# Reading an antibody interface on an ArsR-family regulator

A proline marks this site, sitting at the end of a loop just before a serine-rich helix begins. It belongs to the target, an ArsR-family transcriptional regulator from Enterobacterales, and the binder is an antibody Fv. Every structure here is a model, and every outcome is a prediction drawn from those models, not a measurement.

Target sequence: MQLEEVAKALKELGHPTRLFIFKHLVKAGEQGLPVGELQKQLGIPSSTLSHHISALVSVGLVTQKPGESNAHVRLSI

Starting design: VH: EVQLVQSGAEVKKPGSSVKVSCKASGYTISKRAVHWVRQAPGQSLEWIGYILDKLGEEDYNQKFKNRATLTVDNPTNTAYMELSSLRSEDTAFYYCVNSYKGIQYWGQGTLVTVSS VL: DIQLTQSPSTLSASVGDRVTITCRASESLYLDGINNLTWFQQKPGKAPKLLMYAASKLQSGVPSRFSGSGSGTEFTLTISSLQPDDFATYYCQQDKSEEPSFGQGTKVEVK

Predicted structure:
């Protein structure tokens, strides 16, 4: 849609870990994945994973409600 | 079956470096984060850092950031932890740790003794 | 940096006793629906063994006499009936922050 928004999203996906997370959430579909499941796949500290997910949320690629254990690919981008 | 086997005990002088190896079997070590943790004799555990080699991601405890280097050698399926500018307070057991599909695996530990 | 304080530092107990160990965090360990606290058991000369994760989830292969509870900043590990194999040092660990840290440990020894 807007070039500025697309550019921000591509910048965040340029990080290999965030790309890995995004690909797994795409495979999971509308159901999404528990963040704990992503942590088991990666083995990185929970705060580090949360920062990656928050970066994807901030650019509109992923949704996660406050306090929710699941993250989802944003369906209506 | 996942197994982590570490190199043997080392005795080092202050100011030198040590490189501890951690060979994985049963999985590809570069595909999951490998953490390094140390424990001084009779004391608690201290996190050093991790490396997730396949994704080019690593991070260090700020205490060790300028002295610790974590690497992976893919052909040998081996992770390494190098600690430079050694001091007596670096005397500890050093462990590599991997979490794979909800199961946590520890190396047997490597005693590094730093003495003059 | 999140500090973890365990109490007591040393605990003398007999086989069959109910044992409770406390871990207190300097800030909440709750993140993304999970309390990010892990319990380890360590015997002399051995690597730590994971007992509990996510504060209350029992690791596969760990006896059901071990249980964990708590949230936010206060957590407990309970051994409902102490067995001879349970004399060891116990550590709590957090990975809520980007720099994981451990409690100072609680030694459970024979009374």
């Amino acid at each position: 849609m807007q070039l500025e928004e697309v550019a921000k999203a591509l910048k965040e996906l340029g990080h290999p870990t965030r790309l890995f997370i995004f690909k797994h959430l795409v495979k999971a579909g509308e159901q999404g994945l528990p963040v704990g499941e992503l942590q088991k796949q990666l083995g990185i500290p929970s705060s580090t994973l949360s920062h990656h997910i928050s970066a994807l949320v901030s650019v509109g690629l992923v949704t996660q409600k406050p306090g929710e254990s699941n993250a989802h690919v944003r369906l209506s981008i | 079956e996942v197994q982590l086997v570490q190199s043997g005990a080392e005795v080092k002088k202050p100011g030198s470096s040590v490189k501890v190896s951690c060979k994985a079997s049963g999985y590809t070590i570069s595909k999951r984060a490998v953490h390094w943790v140390r424990q001084a004799p009779g004391q608690s555990l201290e996190w050093i850092g991790y490396i997730l080699d396949k994704l080019g991601e690593e991070d260090y405890n700020q205490k060790f950031k300028n002295r610790a280097t974590l690497t992976v050698d893919n052909p040998t399926n081996t992770a390494y932890m190098e600690l430079s500018s050694l001091r007596s307070e670096d005397t500890a057991f050093y462990y590599c740790v991997n979490s794979y599909k909800g199961i946590q695996y520890w190396g047997q530990g490597t005693l590094v003794t730093v003495s003059s | 940096d999140i500090q973890l304080t365990q109490s007591p530092s040393t605990l003398s107990a007999s086989v069959g006793d109910r044992v409770t160990i406390t871990c207190r965090a300097s800030e909440s360990l709750y993140l993304d629906g999970i309390n990010n606290l892990t319990w380890f058991q360590q015997k002399p000369g051995k690597a730590p063994k994971l007992l509990m994760y996510a504060a209350s989830k029992l690791q596969s292969g760990v006896p059901s006499r071990f249980s964990g509870s708590g949230s936010g900043t206060e957590f407990t590990l309970t051994i409902s009936s102490l067995q001879p194999d349970d004399f060891a040092t116990y550590y709590c660990q957090q990975d809520k922050s980007e720099e994981p840290s451990f409690g100072q440990g609680t030694k459970v020894e024979v009374k």

Binder residues carry H: for the heavy chain or L: for the light chain, numbered sequentially along each. Target residues, such as that proline, P45, have no prefix. Each step is compared with the working design, the best so far.

## Step 1: H:Y50T

H:Y50, in CDR-H2, rests against I44 and P45. With threonine there, predicted affinity falls sharply, and the complex cannot be modelled with confidence. The short side chain probably cannot cover these two nonpolar residues as a ring does. Tyrosine stays.

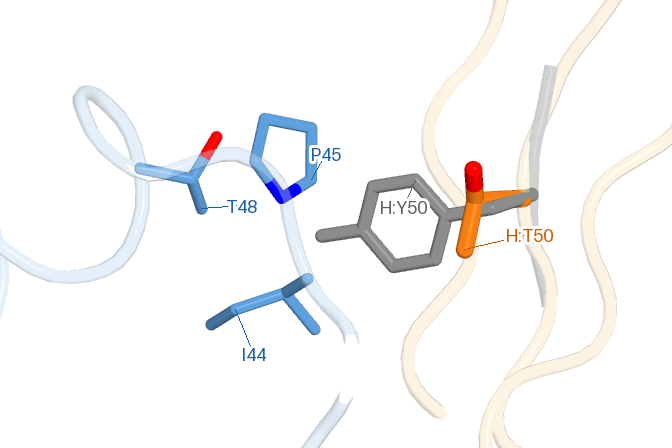
H:Y50T, laid onto the earlier pose near I44, P45 and T48, with the old side chain gray, the new one orange and target residues blue. Dashes in these pictures mark polar contacts in a single prediction; a bond that most other predictions lack is treated as absent in the text.

## Step 2: H:R32T

In CDR-H1, H:R32 hydrogen-bonds to the backbone of Q41. The swap to threonine is predicted to strengthen binding, and it enters the working design. H:T32 gives up that bond and touches L42, while neighbouring H:A33 gains contact with I44. A compact residue may let this loop settle closer to the target.

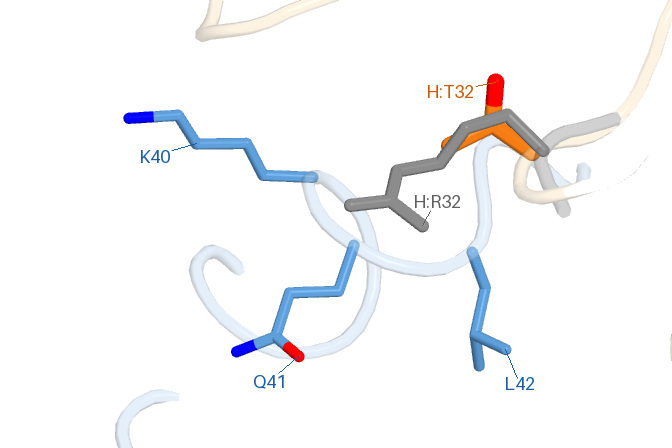
H:R32T beside K40, Q41 and L42.

## Step 3: H:A33L

H:A33 makes a backbone-to-backbone hydrogen bond with L42 and lies against G43 and I44. Leucine is predicted to weaken binding greatly and is discarded. No reliable pose emerges. Where two backbones approach so closely, there is probably little room beyond a methyl group.

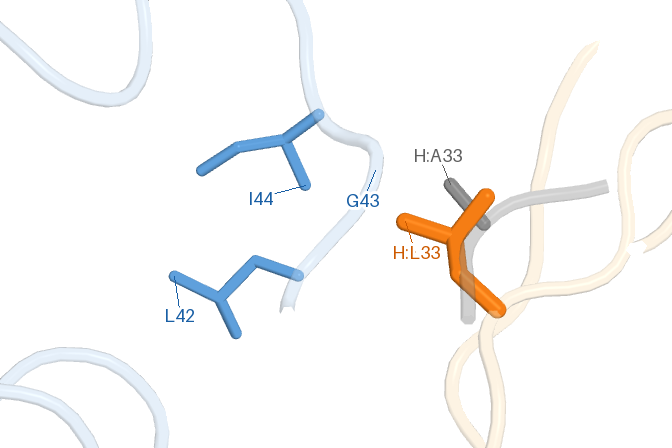
H:A33L with L42, G43 and I44.

## Step 4: H:A33V, H:H35F and H:L55Y

Besides H:A33 on the L42–I44 stretch, this step alters H:H35, which bonds to the G43 backbone and touches P45, and H:L55, which meets P16, T17 and F20. Predicted affinity falls steeply, so none of the swaps is kept. The pose is uncertain, and blame cannot be assigned. All three add bulk, and phenylalanine also lacks histidine's hydrogen-bonding nitrogens.

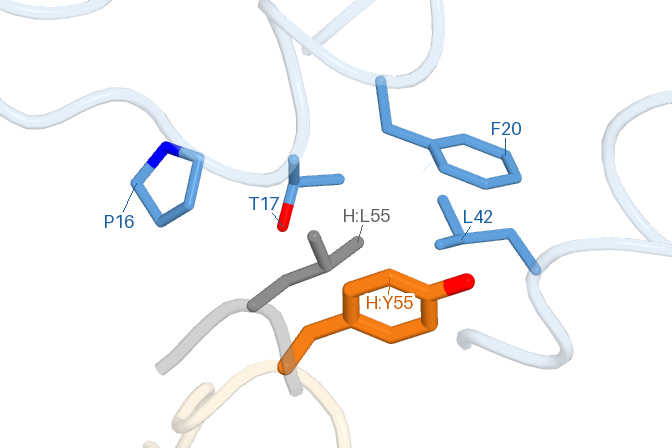
H:L55Y among P16, T17, F20 and L42.

## Step 5: L:E98D

In the current model, L:E98 of CDR-L3 bonds to S47 through its own backbone. Shortening it to aspartate leaves predicted affinity about level, and glutamate remains for now. The bond survives, as expected of a main-chain contact.

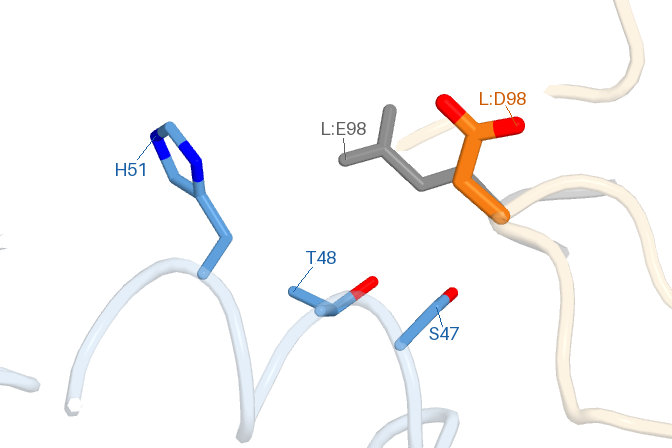
L:E98D near S47, T48 and H51.

## Step 6: L:D32R

L:D32, in CDR-L1, hydrogen-bonds to S50. Predicted affinity rises with arginine, which is carried forward. L:R32 lies along V35, S50 and I53 and bonds to S50, S54 and Q64. Elsewhere, L:I34 meets V35 and L:Y53 engages K40. Arginine likely suits this patch because its long stem covers nonpolar surface while its tip reaches several polar partners.

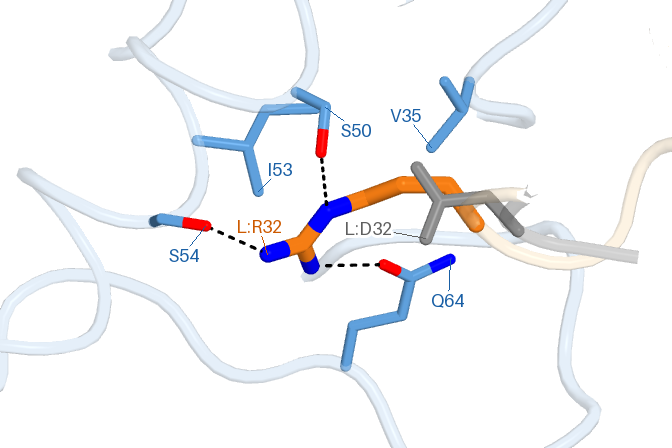
L:D32R with V35, S50, I53, S54 and Q64.

## Step 7: H:Y50F, L:E98D and L:P100I

H:Y50 covers I44 and P45, L:P100 also touches P45, and L:E98 now bonds to H51. Together the swaps are predicted to strengthen binding, and all three join the working design.

H:F50 and L:I100 keep their predecessors' partners, and L:D98 bonds to both S47 and H51. Nearby, H:L52 gains I44, and L:D95 trades a bond to S46 for one to Q39. A more hydrophobic surround for P45 may help, but no single swap can be credited, and L:E98D alone makes little difference in step 5.

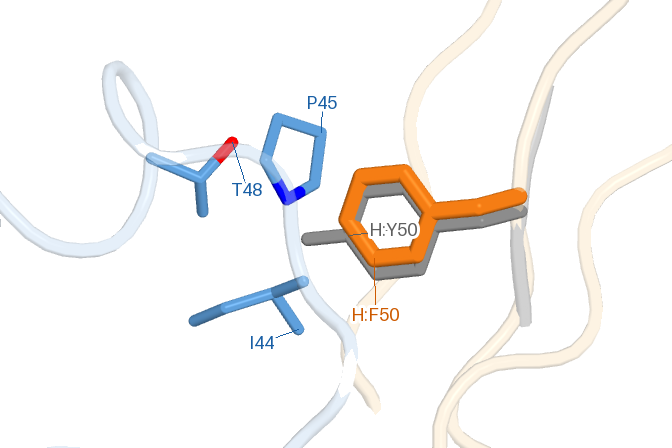
H:Y50F against I44, P45 and T48.

## Step 8: H:F50H, H:E57S and L:L31V

H:F50 sits over I44 and P45, and L:L31 touches S50. H:E57 bonds to T17 and H52 and also contacts T48. Predicted affinity falls a long way, and the set is dropped. Without a trustworthy pose the cause stays open: histidine puts a polar ring on a nonpolar patch, while serine and valine may be too short to reach the old partners.

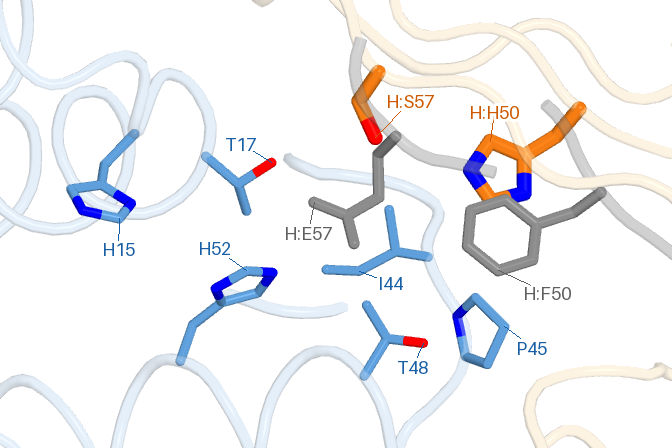
H:E57S and H:F50H with H15, T17, I44, P45, T48 and H52.

## Step 9: H:L52I, L:K96Y and L:D98S

H:L52 contacts L42 and I44, L:K96 only grazes S47, and L:D98 bonds to S47 and H51. This combination is predicted to weaken binding severely and is not retained.

H:I52 keeps both partners, and L:Y96 bonds to S47 through its backbone. L:S98 holds only a backbone bond to S47, losing H51, while H:T32 loses L42. Removing the carboxylate may matter, though the three effects cannot be separated.

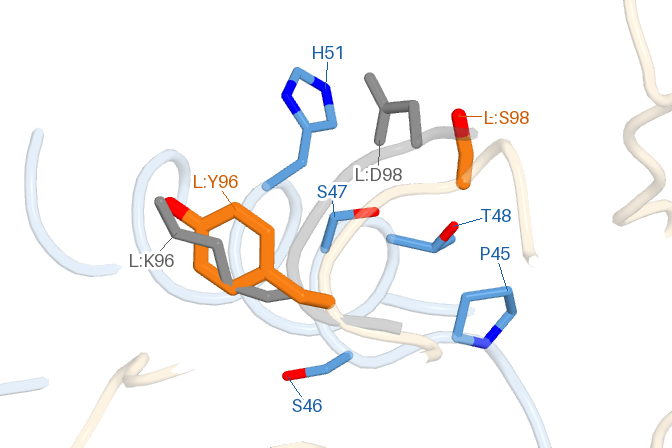
L:D98S and L:K96Y near P45, S46, S47, T48 and H51.

## Step 10: L:Y30F

L:Y30, in CDR-L1, just brushes G67. Predicted affinity holds steady with phenylalanine, so the working design keeps tyrosine. The new ring rests against G67, and the hydroxyl appears to matter little at this edge.

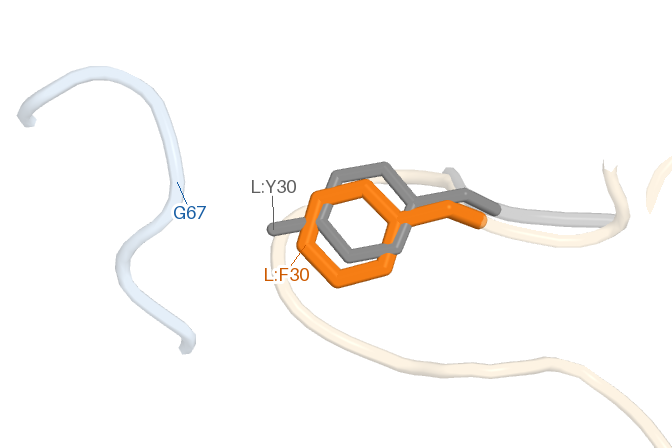
L:Y30F next to G67.

## Step 11: L:D95S

L:D95, in CDR-L3, bonds to Q39 and the S46 backbone, touches P45 and S46, and pairs its backbone with those of S46 and S47. Serine is predicted to weaken binding, so aspartate stays. Only the backbone pairing with S46 remains, and L:D98 loses its bond to H51. The carboxylate probably anchors this loop, since the start of a helix offers free backbone NH groups that suit a negative charge.

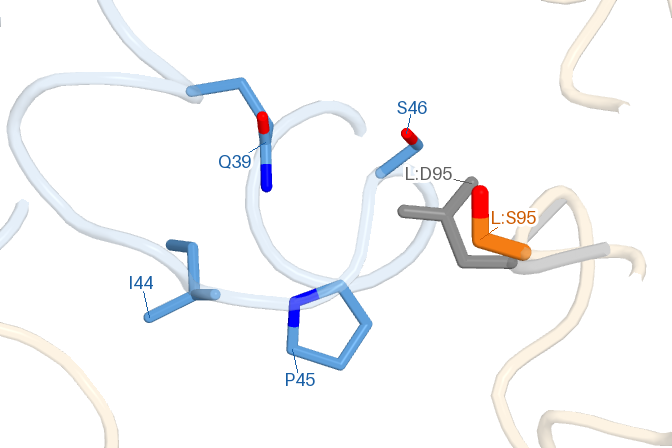
L:D95S with Q39, I44, P45 and S46.

## Step 12: H:T32S, L:R32D and L:D98E

H:T32 touches L42, L:R32 spans V35, S50, I53, S54 and Q64, and L:D98 bonds to S47 and H51. Predicted affinity falls, and the working design is unchanged.

H:S32 bonds to the L42 backbone, but L:D32 retains only S50 and L:E98 scarcely reaches S47. Given step 6, losing arginine is a likely contributor, although this step does not isolate it.

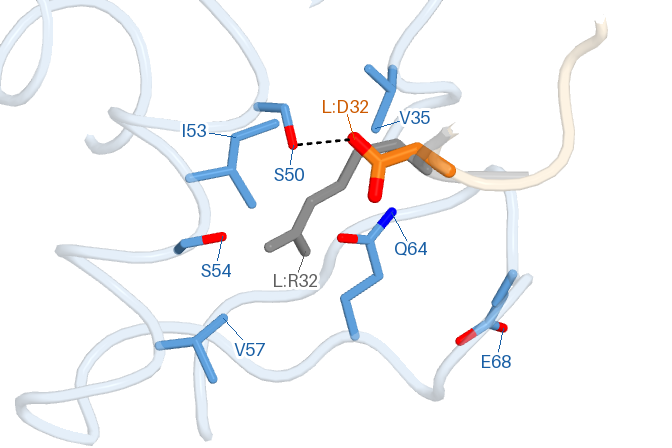
L:R32D with V35, S50, I53, S54, V57, Q64 and E68.

## Step 13: L:Y53M

The framework residue L:Y53 leans against K40 and hydrogen-bonds to it. Methionine makes no clear difference to predicted affinity and is not adopted. It loses K40 and only skims Q39, which suggests that the K40 contact contributes little.

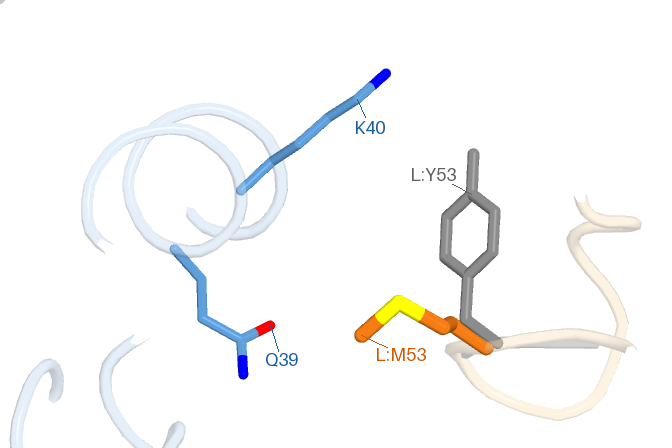
L:Y53M near Q39 and K40.

## Step 14: H:F50L

H:F50 lies across I44 and P45. With leucine, predicted affinity falls heavily, and phenylalanine stays. H:L50 reaches P45 alone. H:A33 and H:L52 also lose I44, and H:H35 loses P45. Hydrophobicity alone seems insufficient: as step 1 also suggests, a broad aromatic ring may support the whole cluster.

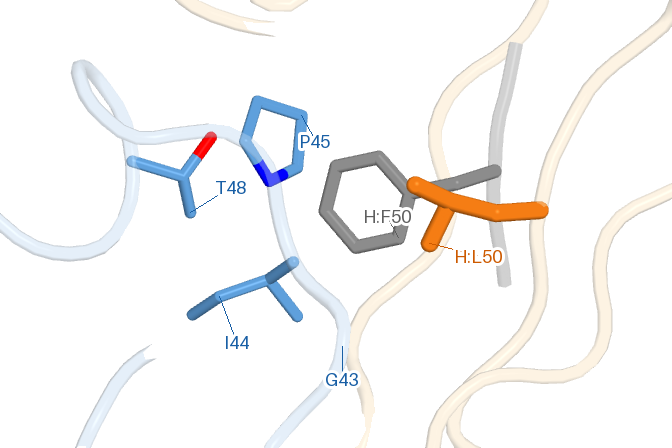
H:F50L with G43, I44, P45 and T48.

## Step 15: L:S97A

L:S97, in CDR-L3, bonds to S47 through its backbone. Predicted affinity is essentially unchanged with alanine, and serine is retained. The bond persists, so the hydroxyl appears dispensable.

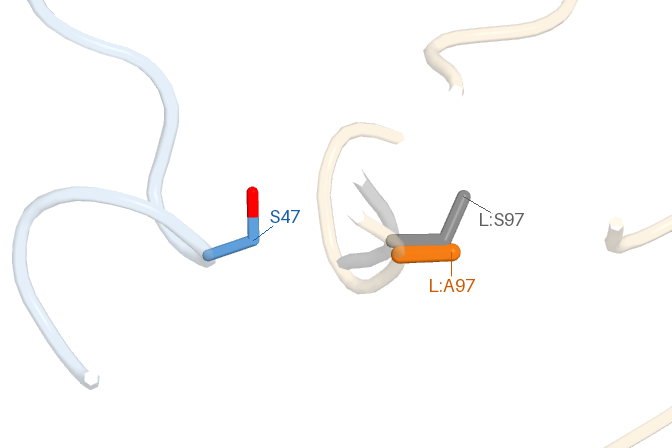
L:S97A beside S47.

## What this target wants

The best design is the one reached in step 7, carrying H:R32T, H:Y50F, L:D32R, L:E98D and L:P100I. Its interface is modelled with confidence, and it is predicted to bind far more strongly than the start.

Final design: VH: EVQLVQSGAEVKKPGSSVKVSCKASGYTISKTAVHWVRQAPGQSLEWIGFILDKLGEEDYNQKFKNRATLTVDNPTNTAYMELSSLRSEDTAFYYCVNSYKGIQYWGQGTLVTVSS VL: DIQLTQSPSTLSASVGDRVTITCRASESLYLRGINNLTWFQQKPGKAPKLLMYAASKLQSGVPSRFSGSGSGTEFTLTISSLQPDDFATYYCQQDKSDEISFGQGTKVEVK

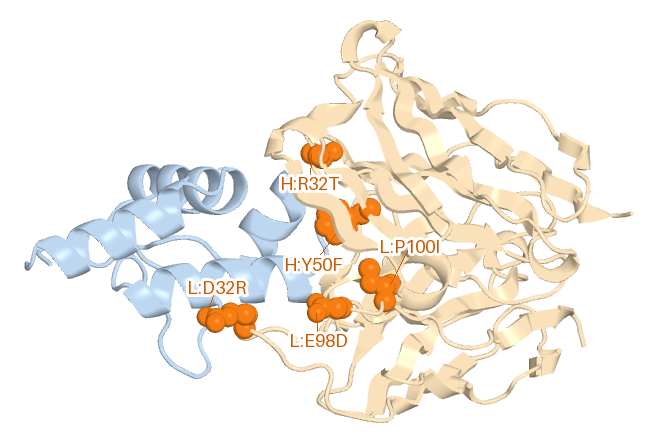
The whole final complex, with the target pale blue, the binder pale orange and side chains that differ from the start as orange spheres.

Around the target's L42–P45 stretch, the predictions favor a close fit: phenylalanine or tyrosine at H:50, alanine at H:33, and threonine over arginine at H:32. H:H35, H:L52 and L:I100 complete this cluster, while H:L55 and H:E57 meet the surface around T17, though none of these five is tested alone.

Along the helix that starts at S46, they favor polar partners: aspartate at L:95, and arginine at L:32 reaching S50, S54 and Q64. Either acidic residue appears acceptable at L:98, near S47 and H51. L:30, L:53 and L:97 tolerate the swaps tried.

The changes to avoid, by these predictions, are removing the ring at H:50, crowding H:33, trimming L:D95 to serine, and returning L:32 to aspartate.